Client: The target is a DUF1569 domain-containing protein from Planctomycetota.
Target sequence: MPVDTAKVEGRRQLKFSTLDDILAELERLNQSKLRTLGNWSPGQILRHLSVPMDWCLDGAKVQAPWYVRLFGWFMKNRFLRNPMPAGFALPEATAKYLVPEETSWEEGLRILRTSIQRLKTESQRHRSPFLGELTREQWDQLHCRHAELHLSFLIPEAV
Starting binder sequence: DEDDEEELIDLAGFIIPAMYFGGDDSGSALEKNVEKFKKAYKRLKKKKKSKLADFLYTLIILLLN

Predicted structure:
Amino acid sequence: MPVDTAKVEGRRQLKFSTLDDILAELERLNQSKLRTLGNWSPGQILRHLSVPMDWCLDGAKVQAPWYVRLFGWFMKNRFLRNPMPAGFALPEATAKYLVPEETSWEEGLRILRTSIQRLKTESQRHRSPFLGELTREQWDQLHCRHAELHLSFLIPEAV
Amino acid sequence: DEDDEEELIDLAGFIIPAMYFGGDDSGSALEKNVEKFKKAYKRLKKKKKSKLADFLYTLIILLLN
Repeated sequence: MPVDTAKVEGRRQLKFSTLDDILAELERLNQSKLRTLGNWSPGQILRHLSVPMDWCLDGAKVQAPWYVRLFGWFMKNRFLRNPMPAGFALPEATAKYLVPEETSWEEGLRILRTSIQRLKTESQRHRSPFLGELTREQWDQLHCRHAELHLSFLIPEAV
Repeated sequence: DEDDEEELIDLAGFIIPAMYFGGDDSGSALEKNVEKFKKAYKRLKKKKKSKLADFLYTLIILLLN
């Protein structure tokens, strides 16, 4: 029975300011046994996080209509500053690209570390399919908000 | 009033991005927040006209269909 992620309690409260904060959290999680509160395994979460990171470097596979992009432009600072809410299922149009395949923790970690290294070394960014033009710093903030959401479902337990 | 408009903005800010970008594999938050939005819109409509509220309502209805 799939978990209703809108009703999950006990998610961690995470705040990342930089991509390095995400990496530090991954290293802490890598030293623990992990329990997930949601439906995705720990490895799947890491694979999922890498997709928008790669998309901002390579080009997104989806794009919002112009009127949605106008709204996104209007709301940009709210999305960059505020936590992403849990419990919103991915729509069919994006699910085939964004729902992660089965992935071990080790493979997910390799994938996500690679994506973050690319974000730190490659300079060009594509336009956000929803928010329009973003600076490199604004992209990093969006990735931080996204990582906070999904990593909050991972509960490290003592070995 | 002004608090009702801010509620509509916040709810649209949760609903609209989830339909296009980041989210979960399963969750009931979309339906719940759409219902909250409709209720807040109905309350505001009884009190005053708001072009912003009408725009957000139209946008959400278009995206749901």
None of the proteins discussed here has been made or tested; the structures and the binding outcomes are all computed predictions.

Client: The first substitution is A to Q at position 29, early in the binder's helix 2. A29 pairs backbone to backbone with the target's G87 and packs against G87 and F88. Will the target be bound less tightly?

Consultant: Yes, much less tightly, by prediction. The model can't place Q29 reliably, so there are no new contacts to read. Perhaps the longer, polar side chain is too big for a spot where alanine sits close to the target. The starting design remains the reference.

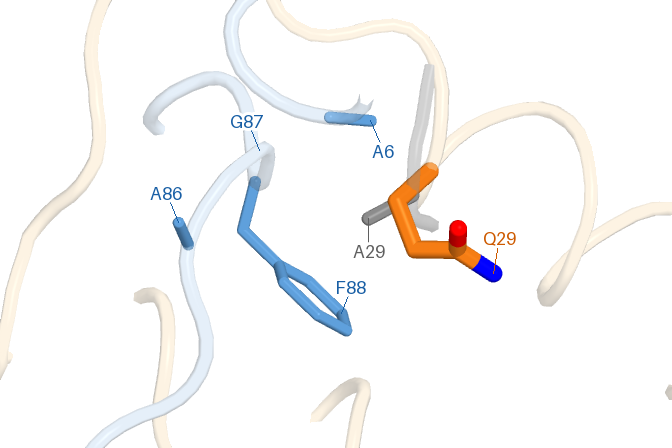
A to Q at position 29, with the old side chain in gray, the new one in orange and the target's A6, A86, G87 and F88 in blue. Dashes in these pictures mark polar contacts in a single prediction; a bond that most other predictions lack is treated as absent in the text.

Client: Next is F to Y at position 21, near the end of helix 1. F21 packs on the target's F130. How would you describe the impact on binding?

Consultant: Negligible, most likely; the prediction puts the two about level. Y21 is modelled against the target's M84 and L142 instead. Tyrosine keeps the aromatic ring, which may be why little changes. The reference stays as it is.

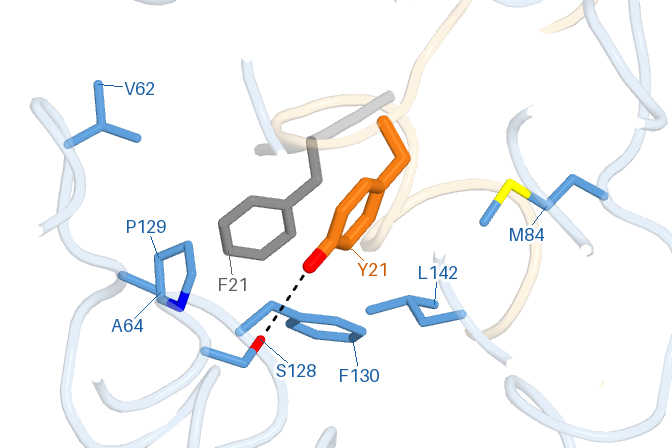
F to Y at position 21, with the target's V62, A64, M84, S128, P129, F130 and L142.

Client: The following round makes four substitutions together: E to Q at 6, G to D at 23, S to A at 28 and N to S at 33. E6 forms a salt bridge with the target's R78. G23, in the loop after helix 1, lies lightly against W40, H48, F88, L90 and H150. S28 hydrogen-bonds to D4 through both backbone and side chain, and pairs with G87 through its backbone. N33 packs on F88. Does predicted binding drop?

Consultant: Yes, it drops a long way. None of the four new residues gets a trustworthy position. The set removes one charge that faces R78 and a hydroxyl that faces D4, and either loss could hurt, but the round can't say which substitution matters. The reference is unchanged.

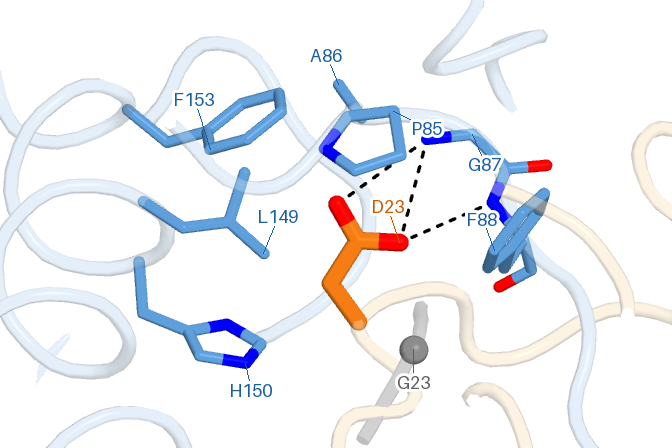
G to D at position 23, with the target's P85, A86, G87, F88, L149, H150 and F153.

Client: Now L to V at position 63, near the end of helix 3, where L63 packs on the target's V68. What's the binding verdict?

Consultant: Favorable: stronger binding is predicted. V63 only grazes V68, so the contacts don't explain the gain. The substitution is kept, and this variant becomes the reference.

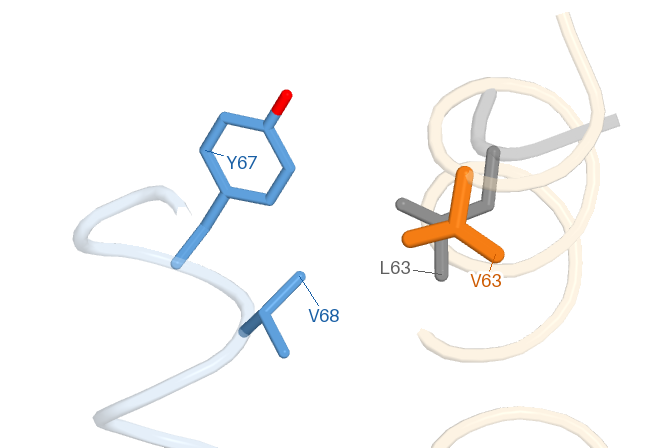
L to V at position 63, with the target's Y67 and V68.

Client: G to L at position 27 comes next, in the loop leading into helix 2. G27 lies lightly against the target's D4, T5, A6, G87 and A89. Does the variant enhance binding?

Consultant: No, it is predicted to reduce binding severely. L27 has no dependable modelled position. Glycine has no side chain, so leucine's bulk may not fit so near the target. The reference stays.

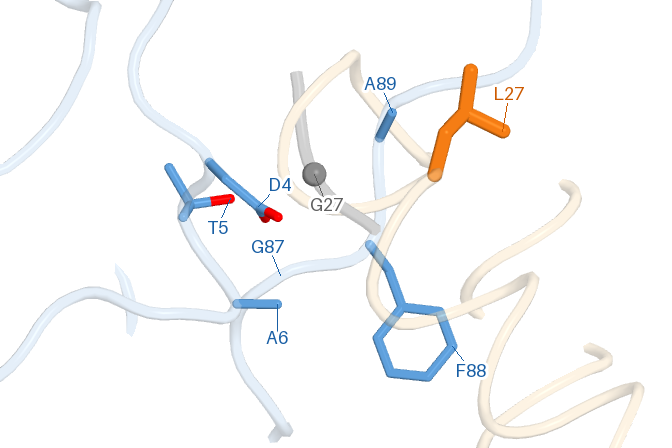
G to L at position 27, the variant laid onto the earlier design's pose, with the target's D4, T5, A6, G87, F88 and A89.

Client: Another four arrive together: F to D at 14, P to V at 17, A to G at 18, all in helix 1, and L to Y at 30 in helix 2. F14 packs on the target's P85 and F88, P17 on F79 and F130, and both A18 and L30 on F88. Will the target be bound less tightly?

Consultant: No, more tightly, according to the prediction. D14 still lies against P85 and F88. V17 packs on F79, M84 and P85, while G18 only brushes F88 and A89. Y30 packs on F88 and A89, and its side chain hydrogen-bonds to A89's backbone. Elsewhere, the binder's I15 now reaches F88, and F21 reaches M84 and L142. Y30's added hydrogen bond may help, but the round doesn't separate the four. All are kept, and this is the new reference.

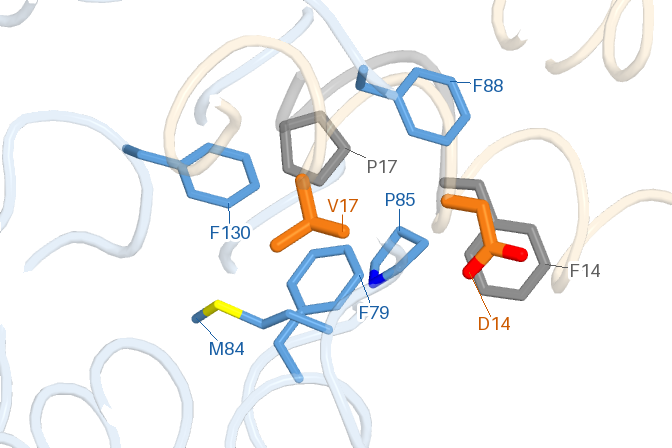
P to V at position 17 and F to D at position 14, with the target's F79, M84, P85, F88 and F130.

Client: G to E at position 22 is next, in the loop after helix 1. G22 sits lightly against the target's W40, H48, F88, L90 and H150. What impact on binding do you expect?

Consultant: Negative, most likely, and strongly so. E22 packs on M84 and L149, and the binder's S26 gains a side-chain hydrogen bond to V3's backbone. Those are added contacts, so they don't account for the predicted loss. The reference holds.

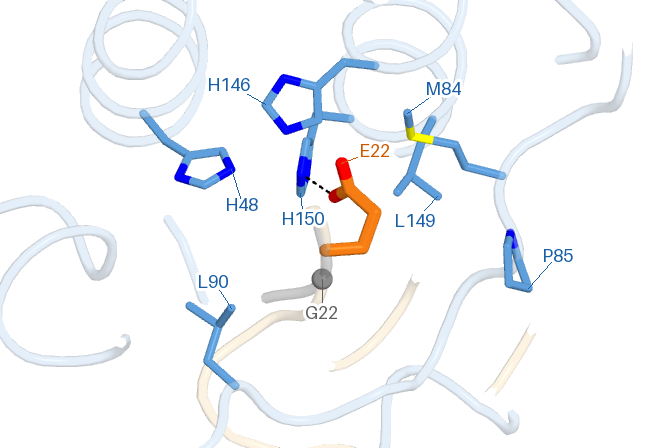
G to E at position 22, with the target's H48, M84, P85, L90, H146, L149 and H150.

Client: Then D to Y at position 10 in helix 1. D10 forms a salt bridge with the target's R78. Does predicted binding drop?

Consultant: Yes, it drops. Y10 still packs on R78, and D24 and S26 of the binder pick up hydrogen bonds to N39 and to V3's backbone. The likely reason is charge: tyrosine is neutral and can't pair with arginine as aspartate does. The reference stays.

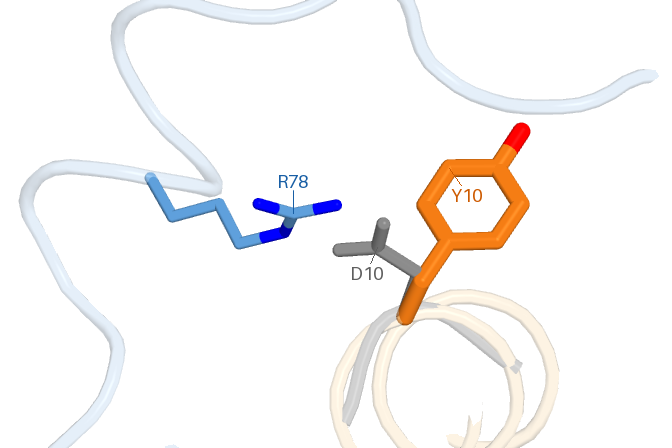
D to Y at position 10, with the target's R78.

Client: What's the verdict on M to I at position 19, also in helix 1? M19 packs on the target's P91.

Consultant: Unfavorable: weaker binding is predicted. I19 keeps the P91 contact. Further off, the binder's F55 gains L70 while I15 loses F88. These shifts give no clear reason for the result. The reference is unchanged.

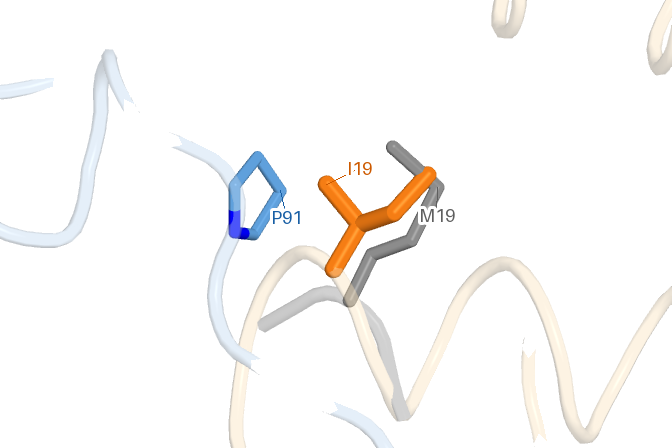
M to I at position 19, with the target's P91.

Client: Four more come as a set: I to E at 9, G to S at 22, G to Y at 23 and N to M at 33. I9 packs on the target's M75, G22 sits lightly against W40, H48, F88, L90 and H150, G23 pairs by backbone with F88 and L90, and N33 packs on F88. Does this enhance binding?

Consultant: No, it sharply reduces predicted binding. E9 still touches M75, S22 hydrogen-bonds through its side chain to P85's backbone, Y23 packs on W40 and L90, and M33 stays on F88. D24 gains a hydrogen bond to N39, while I15 loses F88. A charge at position 9 beside M75 is a plausible problem, but nothing here isolates it. The reference stays.

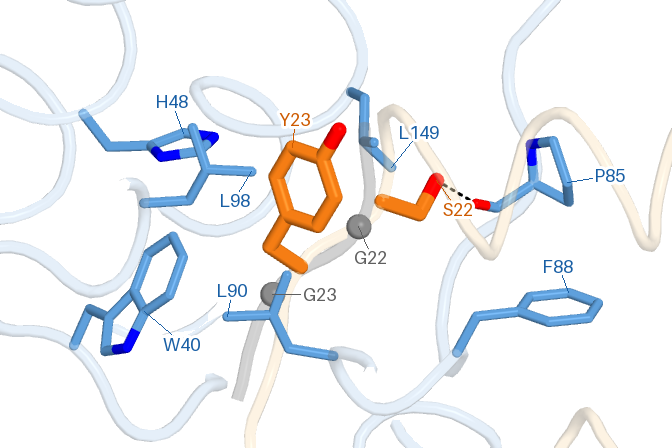
G to Y at position 23 and G to S at position 22, with the target's W40, H48, P85, F88, L90, L98 and L149.

Client: Y to R at position 20, in helix 1: Y20 packs on the target's A64, V68 and F130. Is the target bound less tightly?

Consultant: Yes, less tightly, by prediction. R20 keeps only F130. The binder's D24 and S26 gain hydrogen bonds to N39 and V3, and I15 loses F88. A charged side chain probably suits this largely apolar patch less well than an aromatic one. The reference remains.

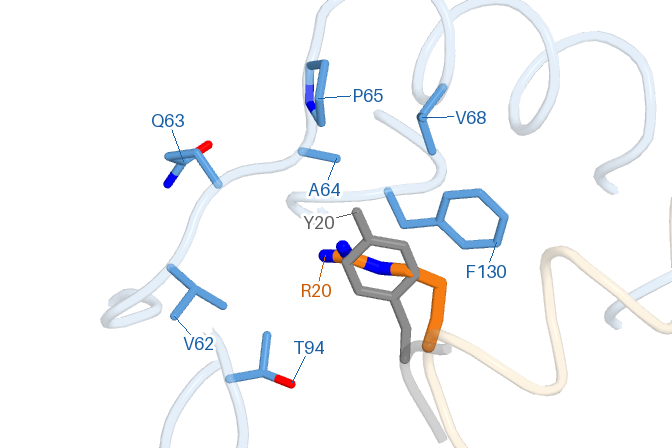
Y to R at position 20, with the target's V62, Q63, A64, P65, V68, T94 and F130.

Client: The next round changes helix 1 at four places: I to Y at 9, I to M at 15, V to I at 17 and F to K at 21. I9 packs on the target's M75, I15 on F88, and V17 on F79, M84 and P85. F21 packs on M84, F130, L142 and H146, with its backbone hydrogen-bonded to H146 and H150. What's the likely impact?

Consultant: Negative, most likely, and large. The model settles on no reliable position for any of them. Lysine would put a charge where F21 meets mostly apolar side chains, a possible cause, though the four can't be told apart. The reference is kept.

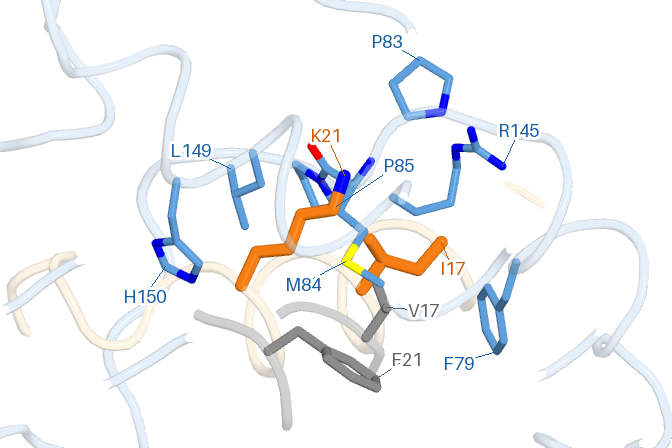
F to K at position 21 and V to I at position 17, the variant laid onto the earlier design's pose, with the target's F79, P83, M84, P85, R145, L149 and H150.

Client: Judge E to Y at position 6, near the start of helix 1, where E6 forms a salt bridge with the target's R78. Does binding drop?

Consultant: Yes, a drop is predicted. Y6 has no lasting contact with the target. D24 gains a hydrogen bond to N39, and I15 loses F88. Losing the negative charge opposite R78 is the probable reason. The reference stays.

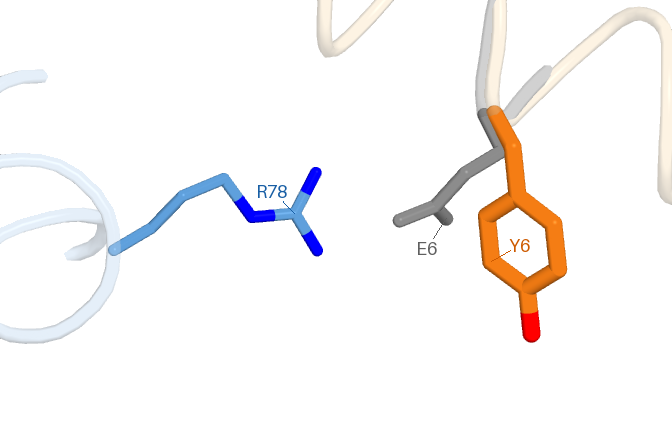
E to Y at position 6, with the target's R78.

Client: And L to D at position 56 in helix 3? L56 packs on the target's F71.

Consultant: Unfavorable: much weaker binding is predicted. D56 keeps no stable contact with the target, though neighboring F55 gains L70. A charged side chain is likely a poor partner for F71's apolar ring. The reference is unchanged.

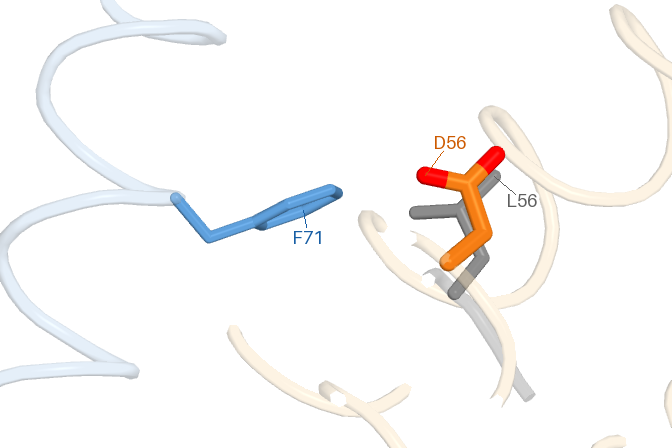
L to D at position 56, with the target's F71.

Client: Four again: D to P at 10, A to K at 12 and G to A at 18 in helix 1, with L to I at 59 in helix 3. D10 forms its salt bridge with the target's R78, A12 brushes F71, G18 brushes F88 and A89, and L59 packs on Y67, V68 and F71. Does the variant enhance binding?

Consultant: No, a large loss is predicted, and none of the new residues is placed with confidence. Proline tends to disrupt helices and also removes the charge facing R78, so it is a suspect, but not an isolated one. The reference stays.

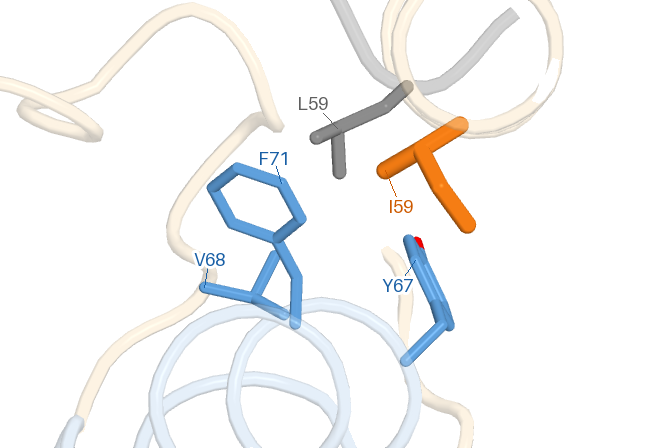
L to I at position 59, with the target's Y67, V68 and F71.

Client: F to Y at position 21 returns, now on the current reference. F21 packs on the target's M84, F130, L142 and H146, and its backbone hydrogen-bonds to H146 and H150. Will the target be bound less tightly?

Consultant: No, more tightly, the prediction says. Y21 keeps all those contacts and adds P52. Nearby, M19's backbone gains a hydrogen bond to T94, and Y20 trades V68 for V62 and T94. The extra contacts may explain the gain. On the starting design the same substitution is neutral, so its value seems to depend on the surrounding changes. It is kept.

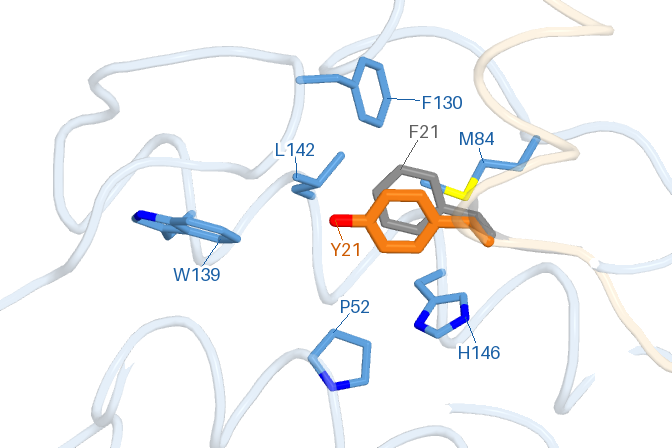
F to Y at position 21, with the target's P52, M84, F130, W139, L142 and H146.

Client: Which design ends up best?

Consultant: This one, carrying L63V, F14D, P17V, A18G, L30Y and F21Y. It is predicted to bind far better than the starting design, with a confidently modelled interface.
Final binder sequence: DEDDEEELIDLAGDIIVGMYYGGDDSGSAYEKNVEKFKKAYKRLKKKKKSKLADFLYTLIILVLN

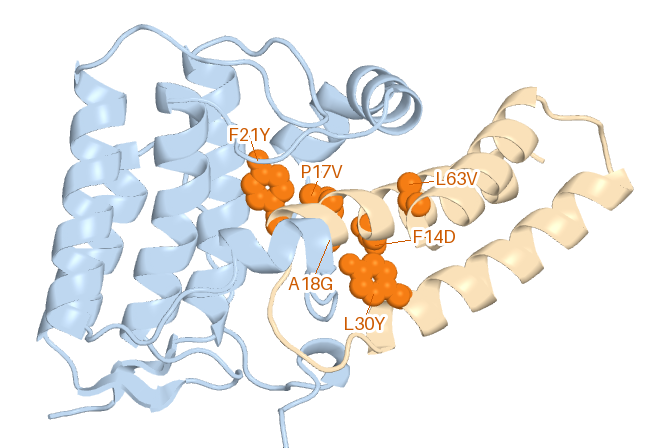
The whole final complex, with the target in pale blue, the binder in pale orange and the side chains that differ from the start as orange spheres.

Client: So what does this target want from a binder?

Consultant: The predictions favor acidic side chains at 6 and 10, facing the target's R78; tyrosine at either place costs binding. They favor leucine at 56 against F71, and argue against aspartate there. Position 20 wants an aromatic rather than arginine, beside A64, T94 and F130. Position 21 suits tyrosine in the final setting, among P52, M84, F130, L142 and H146. Methionine at 19 is preferred to isoleucine, for reasons the contacts leave open.

Near G87 and F88, small is safer: keep alanine at 29 and glycine at 27. Glycine at 22 also beats glutamate. Valine at 63 is favored over leucine, though its contacts don't show why. D14, V17, G18 and Y30 are supported only as a group. Changes at 9, 23, 28, 33 and 59 appear only in losing combinations, so caution there is sensible but unproven.